Scientist: The target is small ribosomal subunit protein uS7 from Chloroflexota, possibly one domain of it: MPRRPTIARKSKYDEQLVGTALTLDQFTNKLMHGGKRQLAGRILEDALARCEKQAGRSGVEVMELALRNAMPLIEVKPKRVGGSTYQIPVEVRADRRISLGMRWLIDSARRRNGRSMGEKLAAEFVDASNGIGAAVKRREDTHRMAEANKAFSHFKW

The starting minibinder is: HHDDDKEADIRLIFQLIILLMVLYQRLYRLEDAEDRDEDEIAKIKRPIDTTERMLERAIARAQ

The two are predicted to dock like this:
């Protein structure tokens, strides 16, 4: 009975794993100061290792859930109409959602108390993965502002 | 230095190996394509380097 090799197929699992690896690279890039990419990579690796220990589960998955919880779906943009400035709700493009979520997680981590950036980033990742923390709060405040300004969308031309 | 810490280090190493494997599979497919997309090839090489550096650090941490 002849056996045919299984034709390798693109799987959604493989595409998710590539996306995870791209997320690691993007976070490293956002963490980088002054072109110090190796230092940024070390900080992120240390944060992931700490997430493994603190959460008792995959640190990479903690990071991904933290990012998903921190990404805004809508934001407000100022628009000048008739000499007045209004805050207009706009949907955030997918690539910008990721960029804003990463930036908010990093900024929030930097404001934390801690002995190292790896420690601070891990703490923020764990909190955000649980739906709390400063980055998630910023997302919620941004959405609340967009909802409060929804009426201005109805008065547009 | 606890057994839980060693398990966490090993788990991270295993995840990084898996990520690196799928990145190389993607790279080889892009390089072998009849109509090579040099921009996509360039986009995958930096994540490969990032993942390799993280794997090296994670291995060093576990020793």

Colleague: All structures and effects on binding here are computed predictions, not measurements.

Scientist: Binder R11, in the first helix, forms a salt bridge with target E52. Is R11A predicted to disrupt association with the target?

Colleague: Yes, severely, and no reliable bound arrangement emerges. Alanine has neither the charge nor the reach to pair with E52, which suggests that this bridge is an anchor. The starting design remains the current lead.

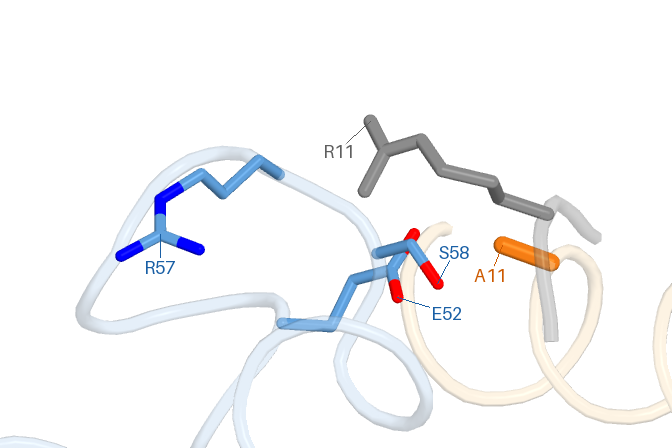
R11A near target E52, R57 and S58, with the old side chain gray, the new one orange and target residues blue. The close-ups each come from a single predicted structure, whose polar contacts are dashed; some don't hold up in repeat predictions, and the text doesn't count them.

Scientist: Binder K43, in the second helix, has no consistent contact with the target. Does K43R make the modelled association less stable?

Colleague: No, predicted stability is about the same, so the replacement is not kept. Arginine finds no steady partner either. Binder R57 and R61 now lie near the target's like-charged R42 and K53, respectively, with no apparent cost.

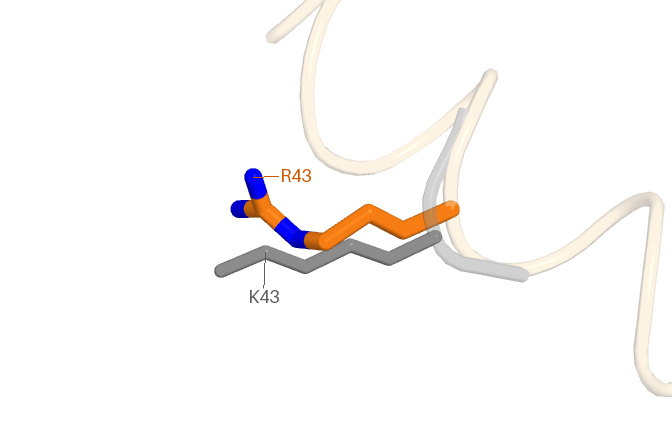
K43R, with no target residue close enough to draw.

Scientist: In the first helix, binder Q15 hydrogen-bonds to target S58 and rests against V60. Is Q15E expected to increase affinity?

Colleague: No, a decrease is expected. The S58 bond survives, but the V60 contact goes, and binder L12 loses target A49. A negative charge probably suits this spot, near the target's acidic E52, less well than a neutral amide does.

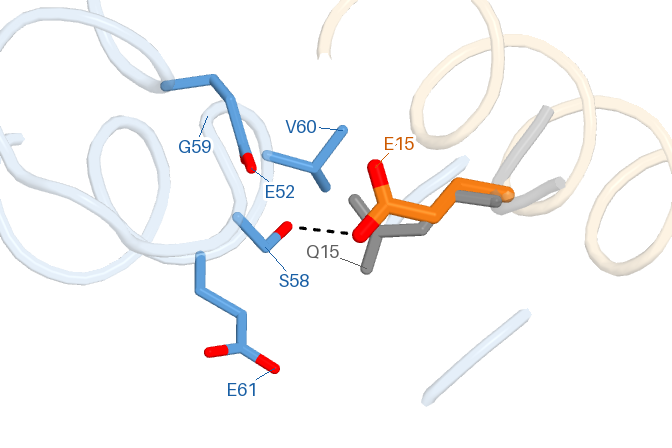
Q15E beside target E52, S58, V60 and E61.

Scientist: Further along that helix, binder L23 sits against target A21. Is L23E predicted to disrupt association?

Colleague: Yes, badly enough that the binder has no dependable placement. Alanine offers a carboxylate nothing to pair with, so covering it with glutamate would likely mean shedding water without compensation.

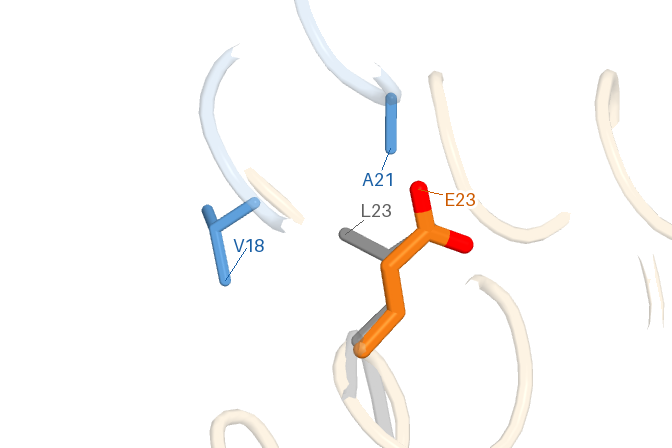
L23E overlaid on the current lead's pose, near target V18 and A21.

Scientist: Binder A58, in the second helix, just grazes target E45. Does A58D make the modelled complex less stable?

Colleague: Yes, much less stable, and the prediction settles on no convincing complex. Aspartate adds bulk and negative charge beside a glutamate, and either could be responsible.

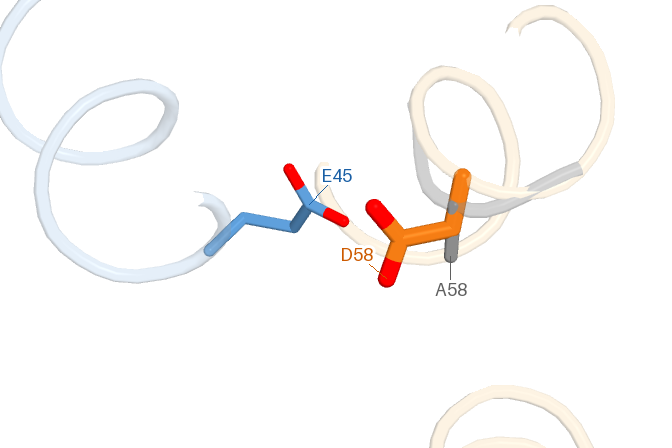
A58D overlaid on the current lead's pose, beside target E45.

Scientist: Back at binder R11 and its salt bridge to target E52, is R11Q expected to raise affinity?

Colleague: No, a decrease is expected, though a smaller one than with alanine. Glutamine only brushes E52. Its length and polarity may preserve a little of the interaction, but both replacements point to a need for positive charge.

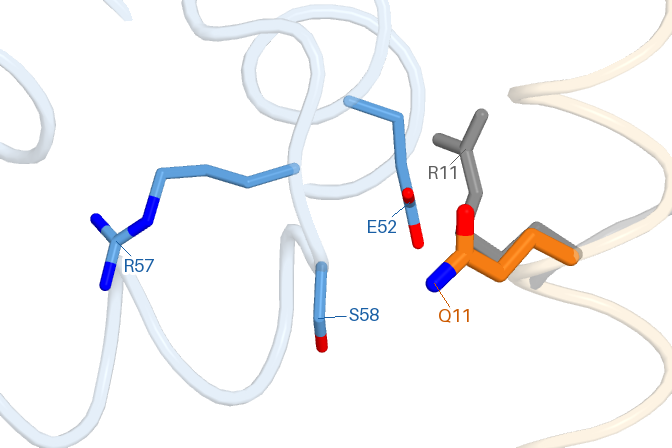
R11Q near target E52, R57 and S58.

Scientist: Binder L12, in the first helix, nestles among target E45, L48, A49 and E52. Is L12Y predicted to disrupt association?

Colleague: Yes, predicted association weakens. Tyrosine keeps E45 and reaches V60, but gives up L48, A49 and E52. Elsewhere, binder R46 meets target N29 and binder R57 bridges to target E45, while binder R61 loses its bridge to target D46. The ring probably fits this hollow less well than leucine does.

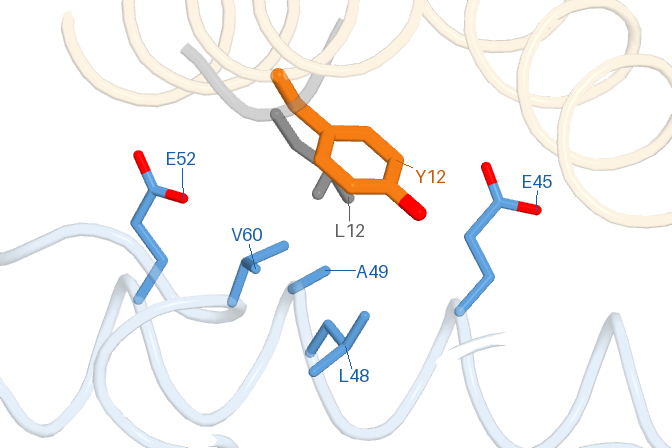
L12Y among target E45, L48, A49, E52 and V60.

Scientist: In the second helix, binder T50 lies against target D25 and hydrogen-bonds to both it and target R37. Does T50V make the computed association less stable?

Colleague: Yes, far less stable, with no trustworthy binding position. Valine has nearly the shape of threonine but lacks the hydroxyl, so those hydrogen bonds are probably what matters.

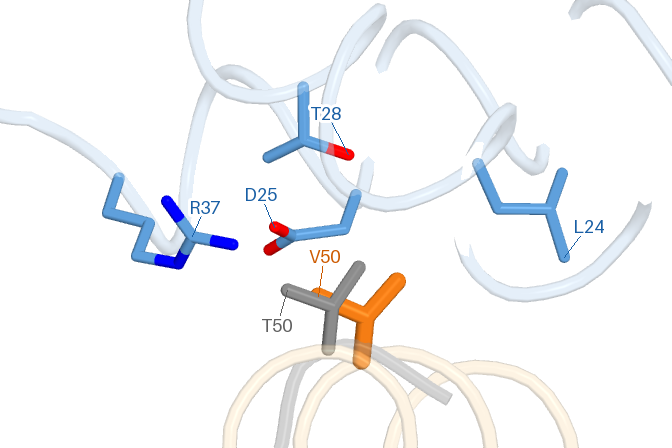
T50V near target L24, D25, T28 and R37.

Scientist: Is L23F, at the binder leucine touching target A21, expected to increase affinity?

Colleague: No, a large decrease is expected, and the binder's placement becomes uncertain. Phenylalanine is nonpolar, but its rigid ring may be too big here. Taken with glutamate, this suggests that both size and nonpolar character count.

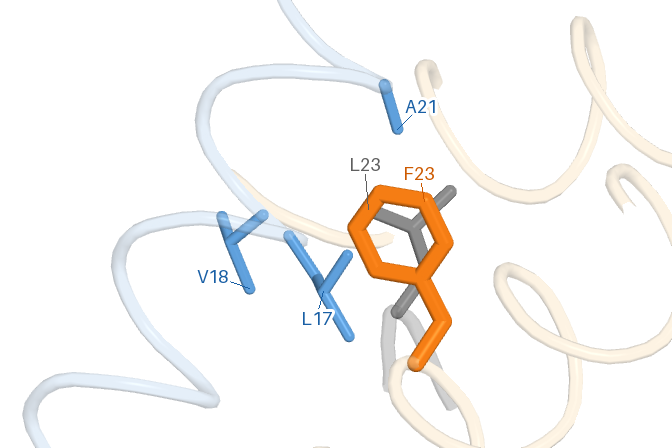
L23F near target L17, V18 and A21.

Scientist: Binder R46, in the second helix, forms a salt bridge with target D25 and also lies against the target's like-charged R37. Is R46Y predicted to disrupt association?

Colleague: Yes, strongly. Tyrosine hardly reaches either residue. Binder P47 gains target A21, while binder Q15 loses target V60. The D25 bridge seems worth more than any relief from repulsion by R37.

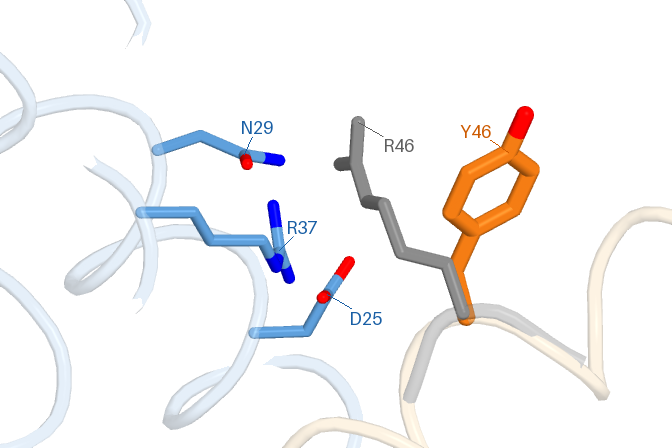
R46Y near target D25, N29 and R37.

Scientist: Binder R26, in the first helix, pairs with target E15 and leans on target V18. Does R26M make the modelled association less stable?

Colleague: Yes, much less stable. Methionine keeps the V18 contact but cannot form the salt bridge, so the charge pairing appears to be the main contribution.

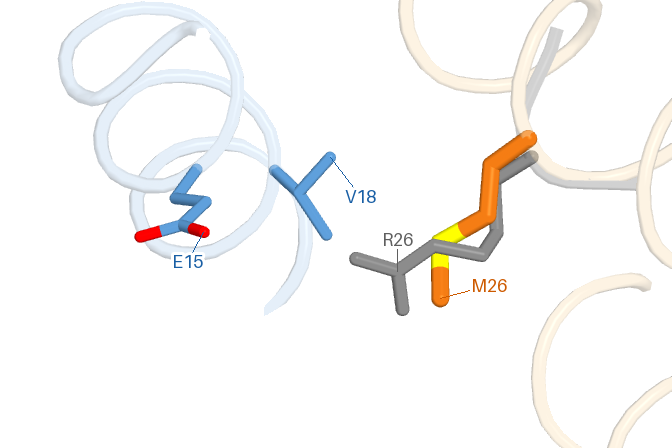
R26M beside target E15 and V18.

Scientist: What about L12E, where the binder's leucine meets target E45, L48, A49 and E52? Is higher affinity expected?

Colleague: No, a steep fall is expected, with no credible bound structure. Glutamate would put a negative charge on a nonpolar patch flanked by acids. Like tyrosine, it suggests that the site prefers a moderately sized hydrophobic side chain.

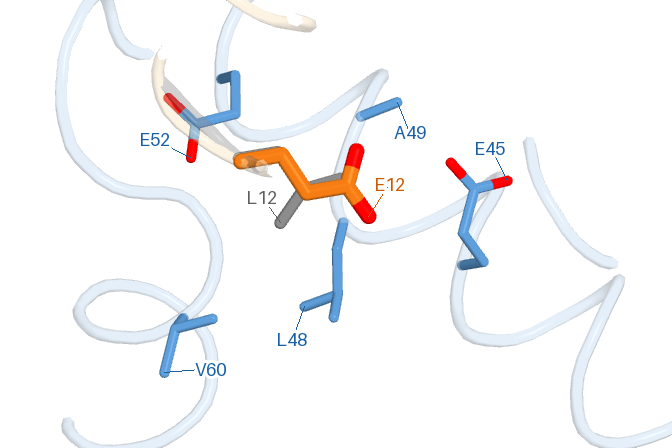
L12E overlaid on the current lead's pose, among target E45, L48, A49, E52 and V60.

Scientist: Binder M54, in the second helix, fits against target L24, L44 and E45. Is M54H predicted to disrupt association?

Colleague: Yes, drastically, leaving the bound arrangement unresolved. Flexible, nonpolar methionine can mould itself to the leucines, which a stiff, polar ring probably cannot.

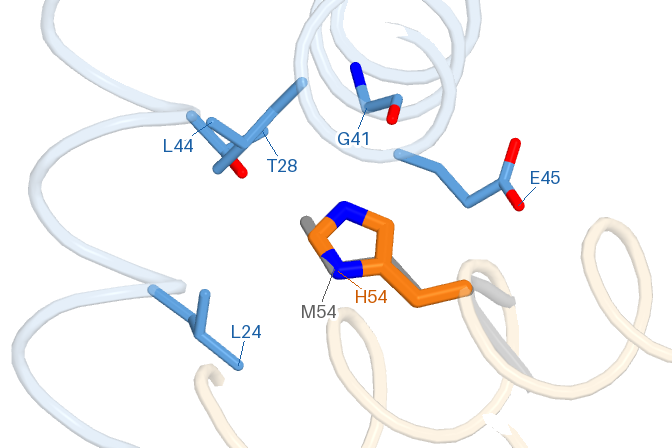
M54H near target L24, L44 and E45.

Scientist: Its neighbour, binder R53, makes no lasting target contact. Does R53H make the modelled association less stable?

Colleague: No, predicted association becomes more stable, and this candidate becomes the current lead. Histidine touches target Q38 only lightly, which hardly explains the gain. Removing a positive charge near the target's basic R37 and R42 might help, but that is a guess.

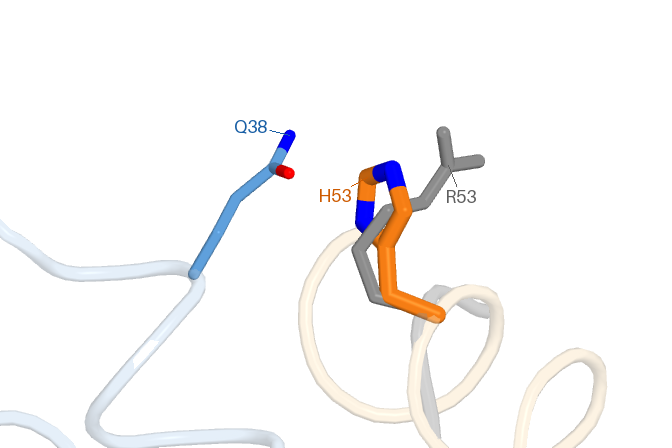
R53H beside target Q38.

Scientist: With R53H in place, binder Q15 still bonds to target S58 and contacts V60. Is Q15E expected to increase affinity in this setting?

Colleague: No, a large decrease from the current lead is expected. Glutamate keeps the S58 bond but loses V60 and sits close to target E52 and E61, making repulsion a likely cause. Binder R11 also trades a hydrogen bond to the backbone of target E52 for packing against that residue.

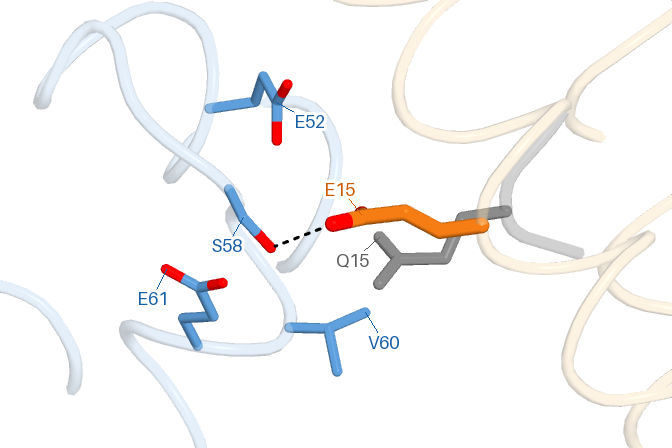
Q15E in the R53H design, near target E52, S58, V60 and E61.

Scientist: Binder A58 still only skims target E45. Is A58K predicted to disrupt association?

Colleague: Yes, greatly. Lysine lies against E45 without forming a salt bridge. Binder M54 loses target E45, binder R61 loses its bridge to target D46, and binder R11 loses its backbone bond to target E52. New packing by binder R11, V22 and P47 does not compensate. Since both charges fare poorly here, limited room is a plausible explanation.

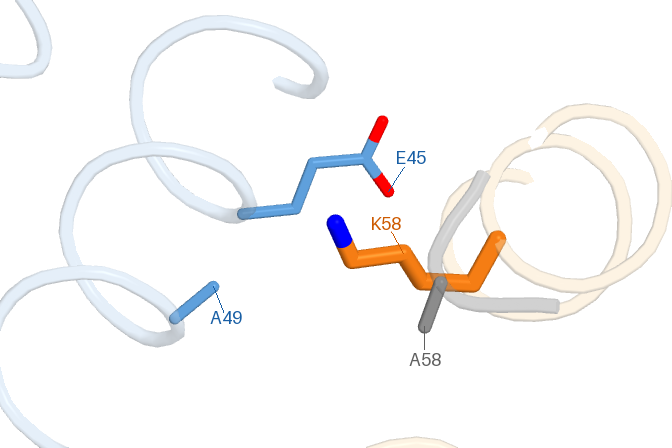
A58K near target E45 and A49.

Scientist: In the current lead's second helix, binder R57 hydrogen-bonds to the backbone of target G41 and lies along G41, R42 and E45. Does R57L make the modelled association less stable?

Colleague: No, predicted association becomes more stable, so the replacement is kept. Leucine gives up G41 but still rests on R42 and E45, probably covering their nonpolar stems without placing a positive charge beside R42. Binder H53 settles onto target Q38, and binder Q15 shifts its packing from target V60 to S58. The gain comes even though binder R61 nears target K53 and binder R11 lacks its backbone bond to target E52.

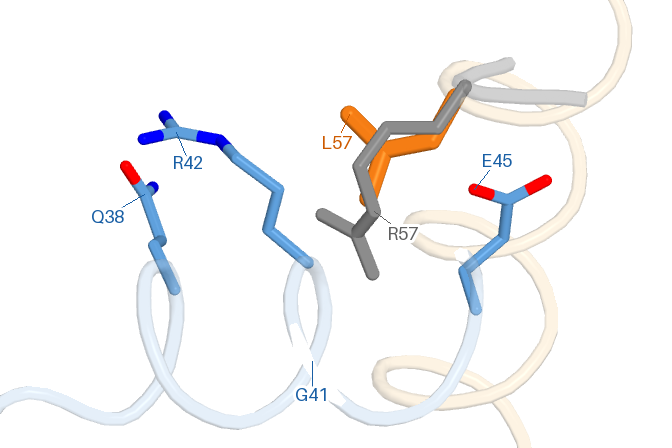
R57L near target Q38, G41, R42 and E45.

Scientist: Which design comes out best overall?

Colleague: The one carrying R53H/R57L, which has a confidently modelled interface and is predicted to bind far better than the start.

Its sequence is: HHDDDKEADIRLIFQLIILLMVLYQRLYRLEDAEDRDEDEIAKIKRPIDTTEHMLELAIARAQ

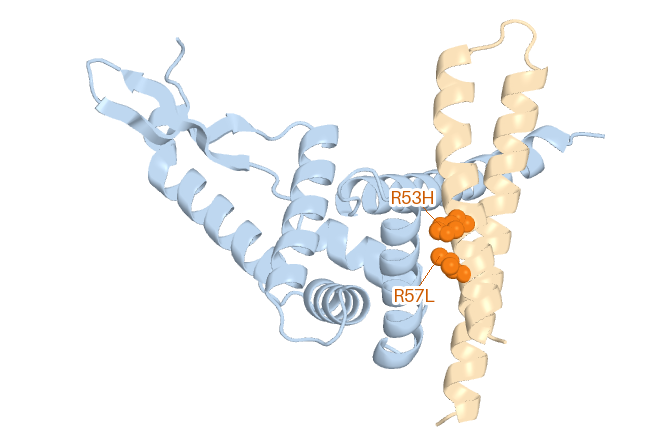
The whole final complex, with the target pale blue, the binder pale orange and the side chains that differ from the start as orange spheres.

Scientist: So what does this target want from a binder?

Colleague: The predictions favor nonpolar packing supported by specific polar partners. On the binder, they favor positive side chains at 11, 26 and 46, pairing with target E52, E15 and D25, respectively. They also favor a hydroxyl at 50 for target D25 and R37, and a neutral amide at 15 for target S58.

For packing, they favor leucine at binder 12 against target L48 and A49, leucine at 23 against target A21, and flexible methionine at 54 against target L24 and L44. Binder 58 does best kept small. Facing target Q38 and R42, histidine at 53 and leucine at 57 are preferred to arginine.

The things to avoid, by these predictions, are removing those salt bridges or the hydroxyl, putting acids at binder 12, 15, 23 or 58, lengthening 58 to lysine, and fitting rings into 12, 23 or 54.